# Designing a nanobody against an ArsR family transcriptional regulator

The target is an ArsR family transcriptional regulator from Cyanobacterium.

Target sequence: MPSSNLSGMLTCFRALSDPIRLNVINLLQEKEMCVGDICLALKIAQPKLSFHLRVLRESGLLQTRQEGRWIYYRLNPLQFQALIESLAQSASD

Starting nanobody, numbered sequentially along the chain: QVQLQESGGGLVQAGGSLRLSCAASGSTSNIVSVGWYRQAPGKQRELLASITTAGVTSYADSVKDRFTISRDNAKNTVYLQINSLKPEDTAVYYCNSDYEDDDGGAKNYWGQGTQVTVSS

All structures and effects described here are computed rather than measured, and real binding may differ.

## CDR1 and the target's R54–E58 helix

The first variant combines V32L, V34M and T52S, and it is expected to reduce affinity. In the parent sequence, V32 of CDR1 rests against the target's R54, R57 and E58, while T52 of CDR2 packs against E58 and hydrogen bonds to its backbone. L32 and S52 each give up their packing with E58, although the hydrogen bond survives. Position 34 makes no lasting contact with either side chain. Elsewhere, the binder's S50 gains a hydrogen bond to the target's N76, but N108 in CDR3 loses its hold on the target's Q66.

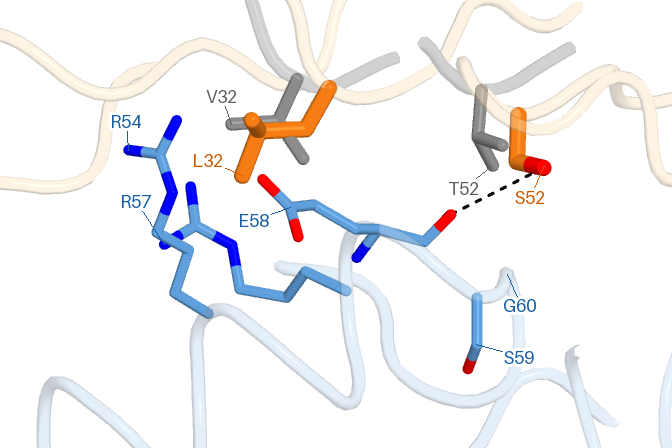
V32L and T52S beside the target's R54, R57 and E58, with old side chains gray, new ones orange and target residues blue. The close-ups each come from a single predicted structure, whose polar contacts are dashed; the text counts only contacts that most of the models share.

V32T with T57V is predicted to be strongly deleterious. Threonine is close to valine in shape but trades a methyl group for a hydroxyl, and T32 only grazes the target's R57. Binder position 57 stays at the fringe of the target's Q79. The lost packing suggests that position 32 suits a nonpolar group lying along the carbon stems of the target's charged side chains.

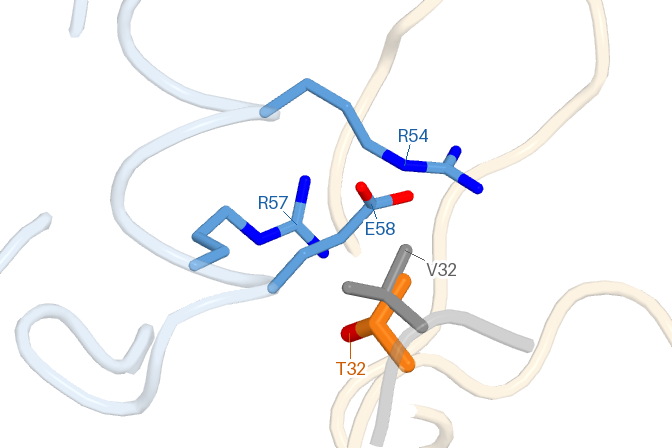
V32T with the target's R54, R57 and E58.

Pairing V32L with K107V is expected to lower affinity. This time L32 keeps the target's R57 and E58 but lets go of R54. In CDR3, K107 only brushes the target's Q66 and I71, and valine brushes I71 alone. The backbone of the neighboring N108 also stops hydrogen bonding to Q66.

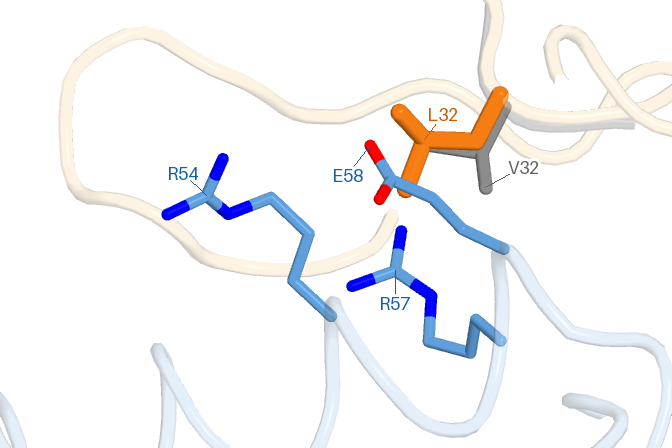
V32L facing R54, R57 and E58 of the target.

## CDR3 and the target's T64–Q66 strand

A large drop in affinity is expected from T52S and N108Q. S52 preserves the parent's contacts with the target's E58, so the visible change is in CDR3. There, N108 hydrogen bonds to the target's T64 and both packs and hydrogen bonds with Q66, partly through backbone atoms. Glutamine carries the same amide on a longer arm, and it settles on T64 and R65, leaving Q66. Side-chain length may therefore matter along this strand.

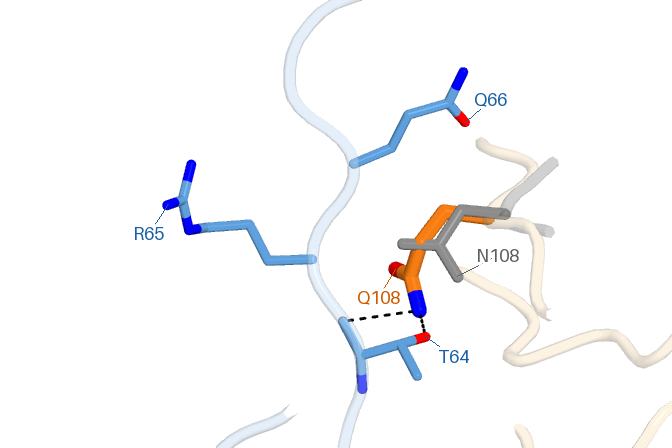
N108Q along the target's T64, R65 and Q66.

Y59W together with N108K is predicted to be highly deleterious. K108 still reaches the target's T64 but, like glutamine, abandons Q66. In CDR2, Y59 lies at the edge of the target's L78, whereas the larger tryptophan packs against the target's M1. The binder's V56 and S58 also lose their packing with the target's G8 and L78, respectively, so either region could account for the result.

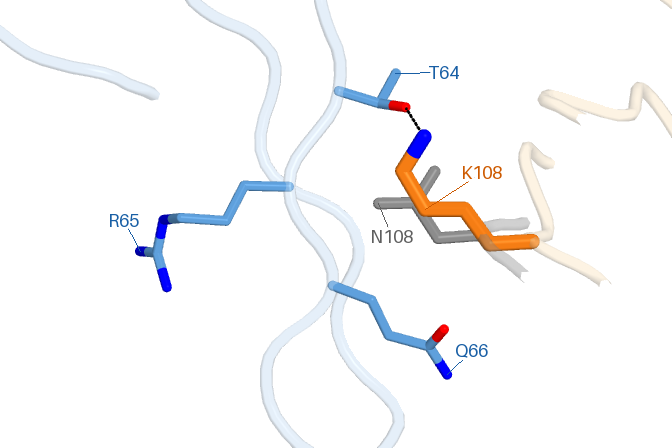
N108K next to the target's T64, R65 and Q66.

The variant carrying V32W, T52K and N108T is expected to reduce affinity sharply. It yields no reliable model of the complex, so its new contacts are unknown. Tryptophan and lysine may crowd the target's helix around E58, and threonine may fail to reproduce the hydrogen bonds of N108.

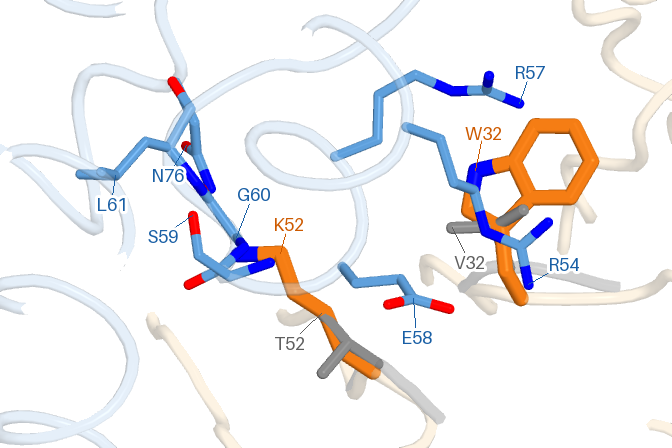
V32W and T52K overlaid on the parent's pose, near the target's R54, R57 and E58.

V32L combined with K107G is predicted to be roughly neutral. L32 packs against the target's R54 and R57, and G107 makes only glancing contacts. The binder's T52 loses its hydrogen bond to the target's E58, and V56 slips off the target's S59. N108 exchanges its backbone hydrogen bond to Q66 for a bond to the backbone of T64. These contacts do not explain why the design holds up, but the result shows that leucine at position 32 can be tolerated.

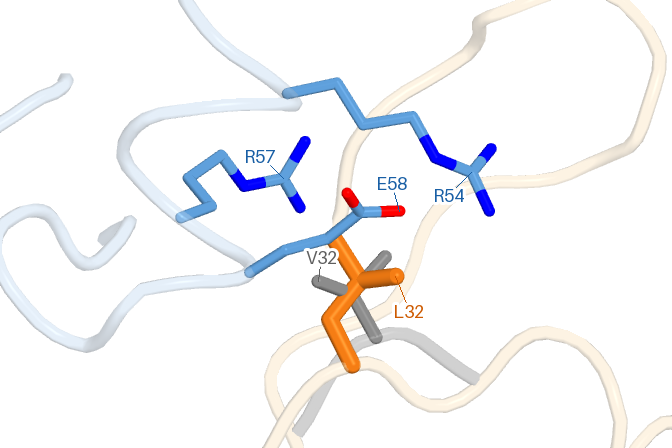
V32L against the target's R54, R57 and E58.

## CDR2, CDR3 and the target's charged helix face

T52D and S58I together are predicted to be severely deleterious. No dependable binding pose emerges. Aspartate would put a negative charge beside the target's E58, where T52 offers a hydroxyl. Isoleucine would add bulk where the binder's small S58 fits against the target's L78 and Q79. Either is a plausible cause.

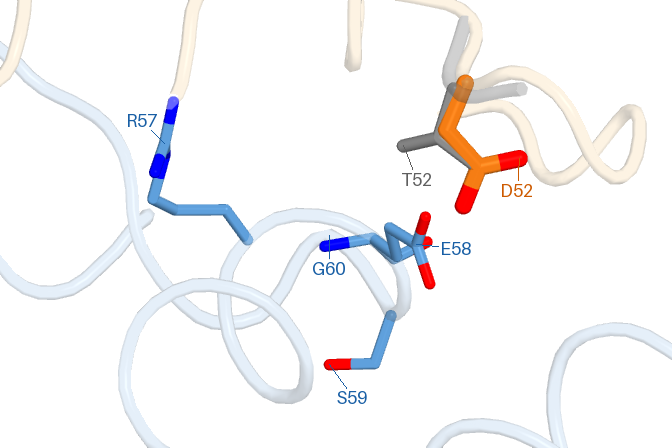
T52D placed on the parent's pose, beside the target's R57, E58 and S59.

With S58T and Y59L, affinity is expected to stay about the same. T58 keeps the packing with the target's L78 and now hydrogen bonds to Q79, while L59 is as peripheral as the tyrosine it replaces. The binder's A106 gains packing with the target's I71, and framework residue L47 loses L78. The binder's D61 also no longer sits near the like-charged E85 of the target. Gains and losses appear to cancel, and the parent sequence is retained.

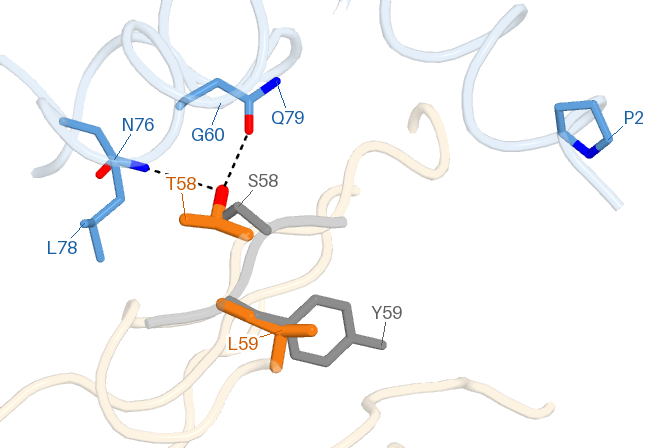
S58T and Y59L near the target's N76, L78 and Q79.

E100I with N108T is expected to weaken binding greatly. The variant cannot be placed on the target with any certainty. In the parent, E100 of CDR3 forms salt bridges with the target's R54 and R57, which isoleucine cannot do. N108 is replaced at the same time, so the cost of removing the charge is not isolated.

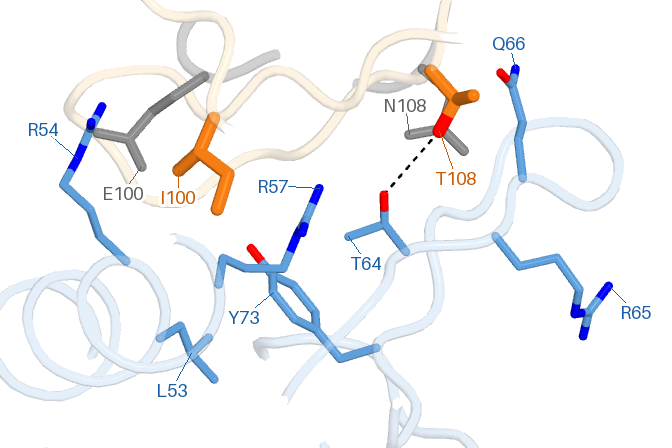
E100I and N108T with the target's R54, R57, T64 and Q66.

The combination of T52Y and Y59G is predicted to be very deleterious. Y52 leaves the target's E58 and reaches G60 and N76 instead, while G59 makes only faint contacts. The binder's V56 comes away from the target's T11 and S59, and L47 from L78. The large ring seems to find new partners at the expense of the surrounding fit, though glycine's flexibility could also unsettle CDR2.

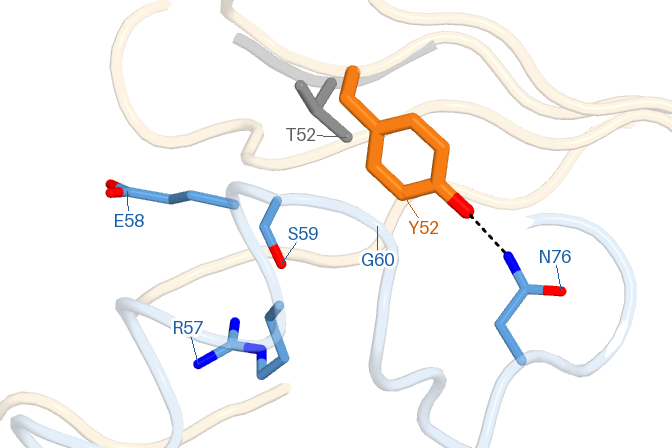
T52Y among the target's E58, S59, G60 and N76.

The next variant brings together T53N, A54M and Y99F, and it is expected to enhance affinity. In the parent, T53 and A54 of CDR2 hardly reach the target. N53 now packs against and hydrogen bonds to the target's E58, and the long, flexible M54 lies against T11 and E58. In CDR3, F99 lacks the backbone hydrogen bond that Y99 makes to the target's R57. The added CDR2 contacts probably outweigh that loss, although no single mutation can take the credit. All three are carried into the new parent sequence.

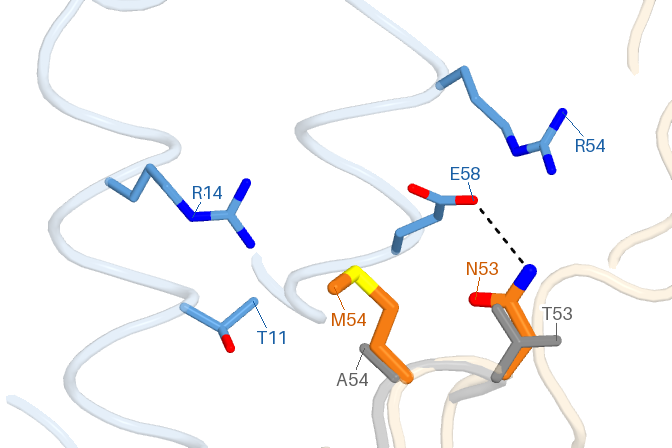
A54M and T53N beside the target's T11 and E58.

On this parent, N53T, S58R and E100R are expected to cut affinity drastically. There is no trustworthy pose to inspect. N53T removes the amide that bonds to the target's E58, and S58R brings a long, charged side chain up to L78 and Q79. E100R points a positive charge at the target's R54 and R57, probably turning attraction into repulsion.

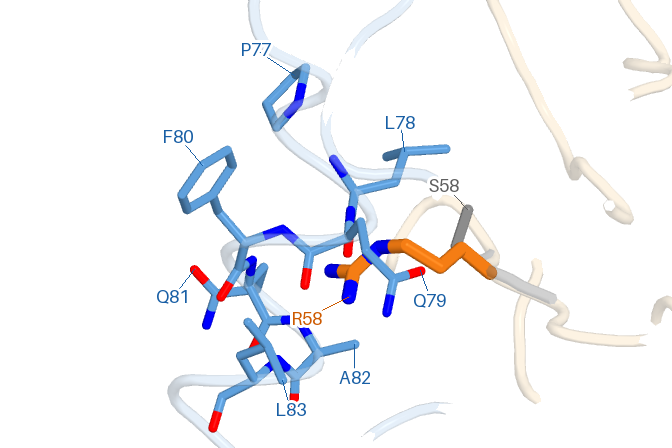
S58R superimposed on the parent's pose, near the target's L78 and Q79.

T52S, V56I and Y59I are predicted to be deleterious as a set. S52 keeps its interactions with the target's E58, I56 covers the target's G8, T11 and S59 just as valine does, and I59 remains marginal to L78. With the same partners throughout, the contacts leave the decline unexplained.

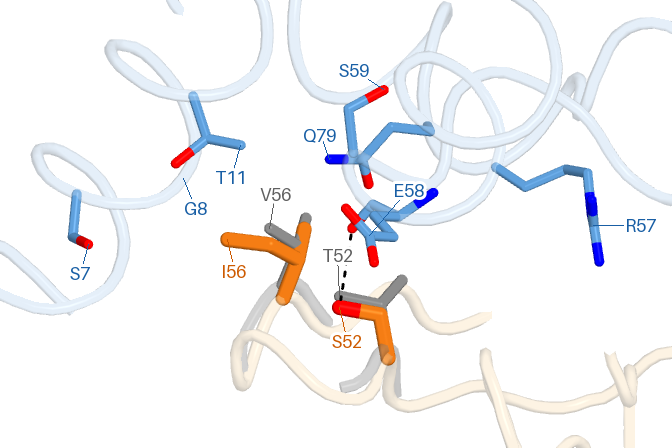
V56I and T52S with the target's G8, T11, E58 and S59.

## Around the target's I71 and L78

F99D with A106V is predicted to be beneficial. A106 in CDR3 only skims the target's R57, T64, I71 and Y73, whereas valine's extra methyl groups pack against R57 and I71. D99, like F99, has little contact with R57, though its negative charge may suit this arginine-rich area. The binder's E100 stops packing against the target's R54 but keeps its salt bridges. Better filling at position 106 is a likely explanation, with the caveat that the mutations are only tested together. Both join the parent sequence.

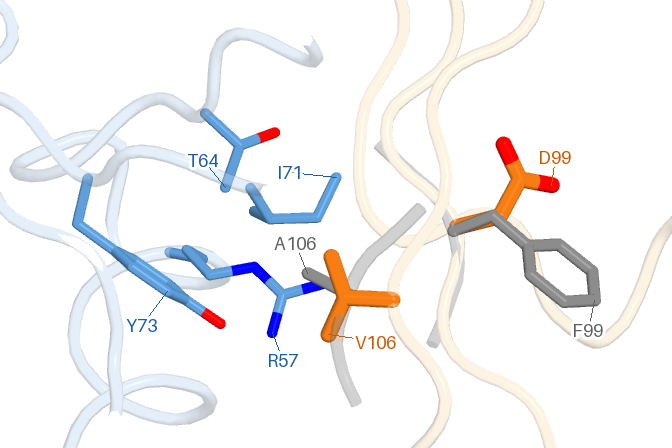
A106V and F99D near the target's R57, T64, I71 and Y73.

A steep loss of affinity is expected for S58H and V106Y. The complex is too uncertain to read contacts from. Each mutation puts a ring where a compact side chain sits, at position 58 against the target's L78 and Q79 and at position 106 against R57 and I71. Either site may lack the room.

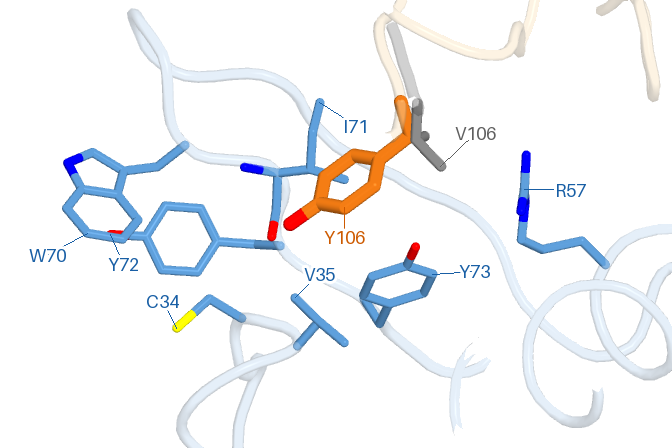
V106Y overlaid on the parent's pose, by the target's R57, I71 and Y73.

S50L, S58E and D99K are jointly predicted to be strongly deleterious. No convincing bound arrangement is found. L50 adds bulk where the binder's serine only just meets the target's N76, and glutamate at position 58 brings charge next to the nonpolar L78. K99 reverses a charge near the target's R57. Any of these could contribute.

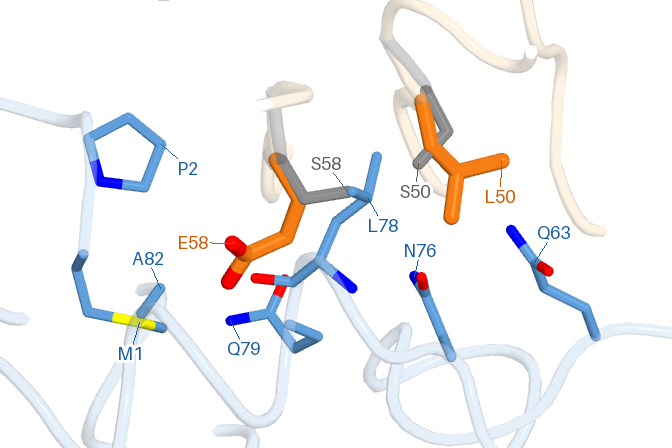
S58E and S50L set onto the parent's pose, near the target's N76, L78 and Q79.

Combining N53I, S58D and Y59W is expected to reduce affinity substantially. Here too the binder's position is unresolved. Isoleucine cannot make the side-chain hydrogen bond of N53 to the target's E58, and W59 enlarges a residue on the margin of the target's P2 and L78. Aspartate is fairly small, so any penalty at position 58 may come from its charge.

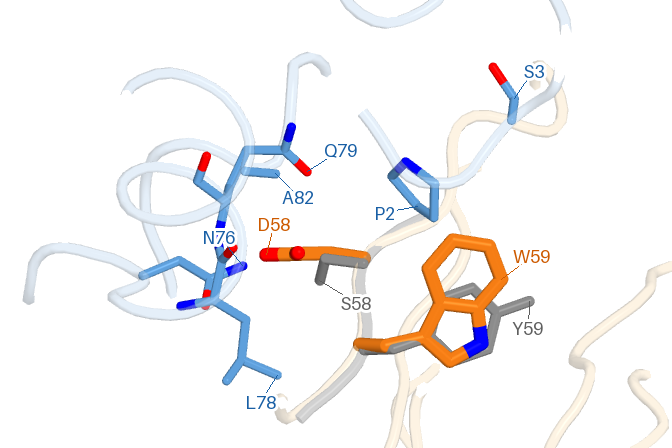
S58D and Y59W laid over the parent's pose, with the target's P2, L78 and Q79.

S58L with N108Q is predicted to be highly deleterious. The variant has no credible docked structure. Leucine might seem a good partner for the target's L78, but it is much larger than serine and lacks a hydroxyl. Glutamine at position 108 has already been seen to leave the target's Q66, so both mutations are suspect.

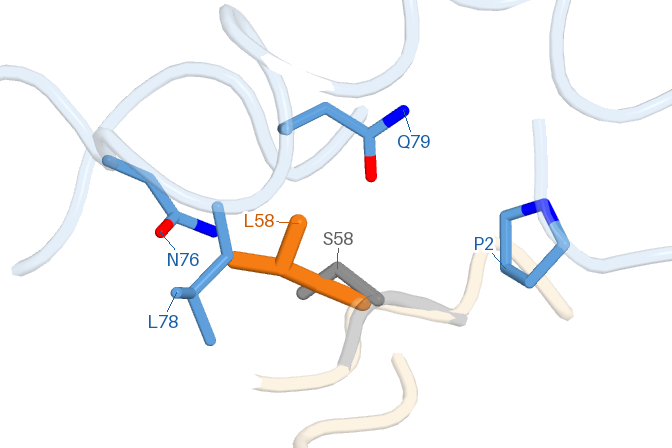
S58L mapped onto the parent's pose, beside the target's L78 and Q79.

## The whole interface

The best design overall carries T53N, A54M, Y99D and A106V relative to the start. It is expected to bind more tightly than the starting nanobody, and its interface is modelled with confidence.

Final sequence: QVQLQESGGGLVQAGGSLRLSCAASGSTSNIVSVGWYRQAPGKQRELLASITNMGVTSYADSVKDRFTISRDNAKNTVYLQINSLKPEDTAVYYCNSDDEDDDGGVKNYWGQGTQVTVSS

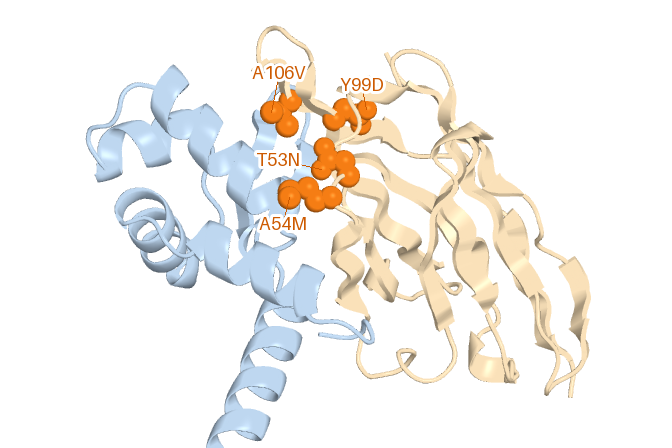
The final complex, with the target pale blue, the binder pale orange and side chains that differ from the start as orange spheres.

The predictions favor a binder that surrounds the target's R54, R57 and E58 with complementary groups. Acidic D98 and E100 in CDR3 pair with the arginines, and nonpolar V32 in CDR1 lies across the same helix. The target's E58 is met by a small hydroxyl residue at binder position 52, an amide at 53 and a flexible, nonpolar methionine at 54, which also reaches the target's T11.

Around that center, compact side chains fare best. The binder's V56 covers the target's G8, T11 and S59, and V106 fits against R57 and I71. Asparagine at 108 holds the target's T64–Q66 strand, and every variant that replaces it is predicted to be much worse. Against the target's L78 and Q79, position 58 does well only with serine or threonine among the residues tried. The framework adds L47 against L78 and, in the final model, a salt bridge from K64 to the target's E85, although the binder's acidic D61 remains close by.

The predictions argue against bulky or charged residues at binder positions 52 and 58, large rings at 32 and 106, removing the negative charge at 100, and longer side chains at 108. Because the mutations come in groups, these are patterns across variants rather than isolated effects. The predicted gains come when the established anchors are kept and small residues that fall just short of the target are modestly extended to meet it.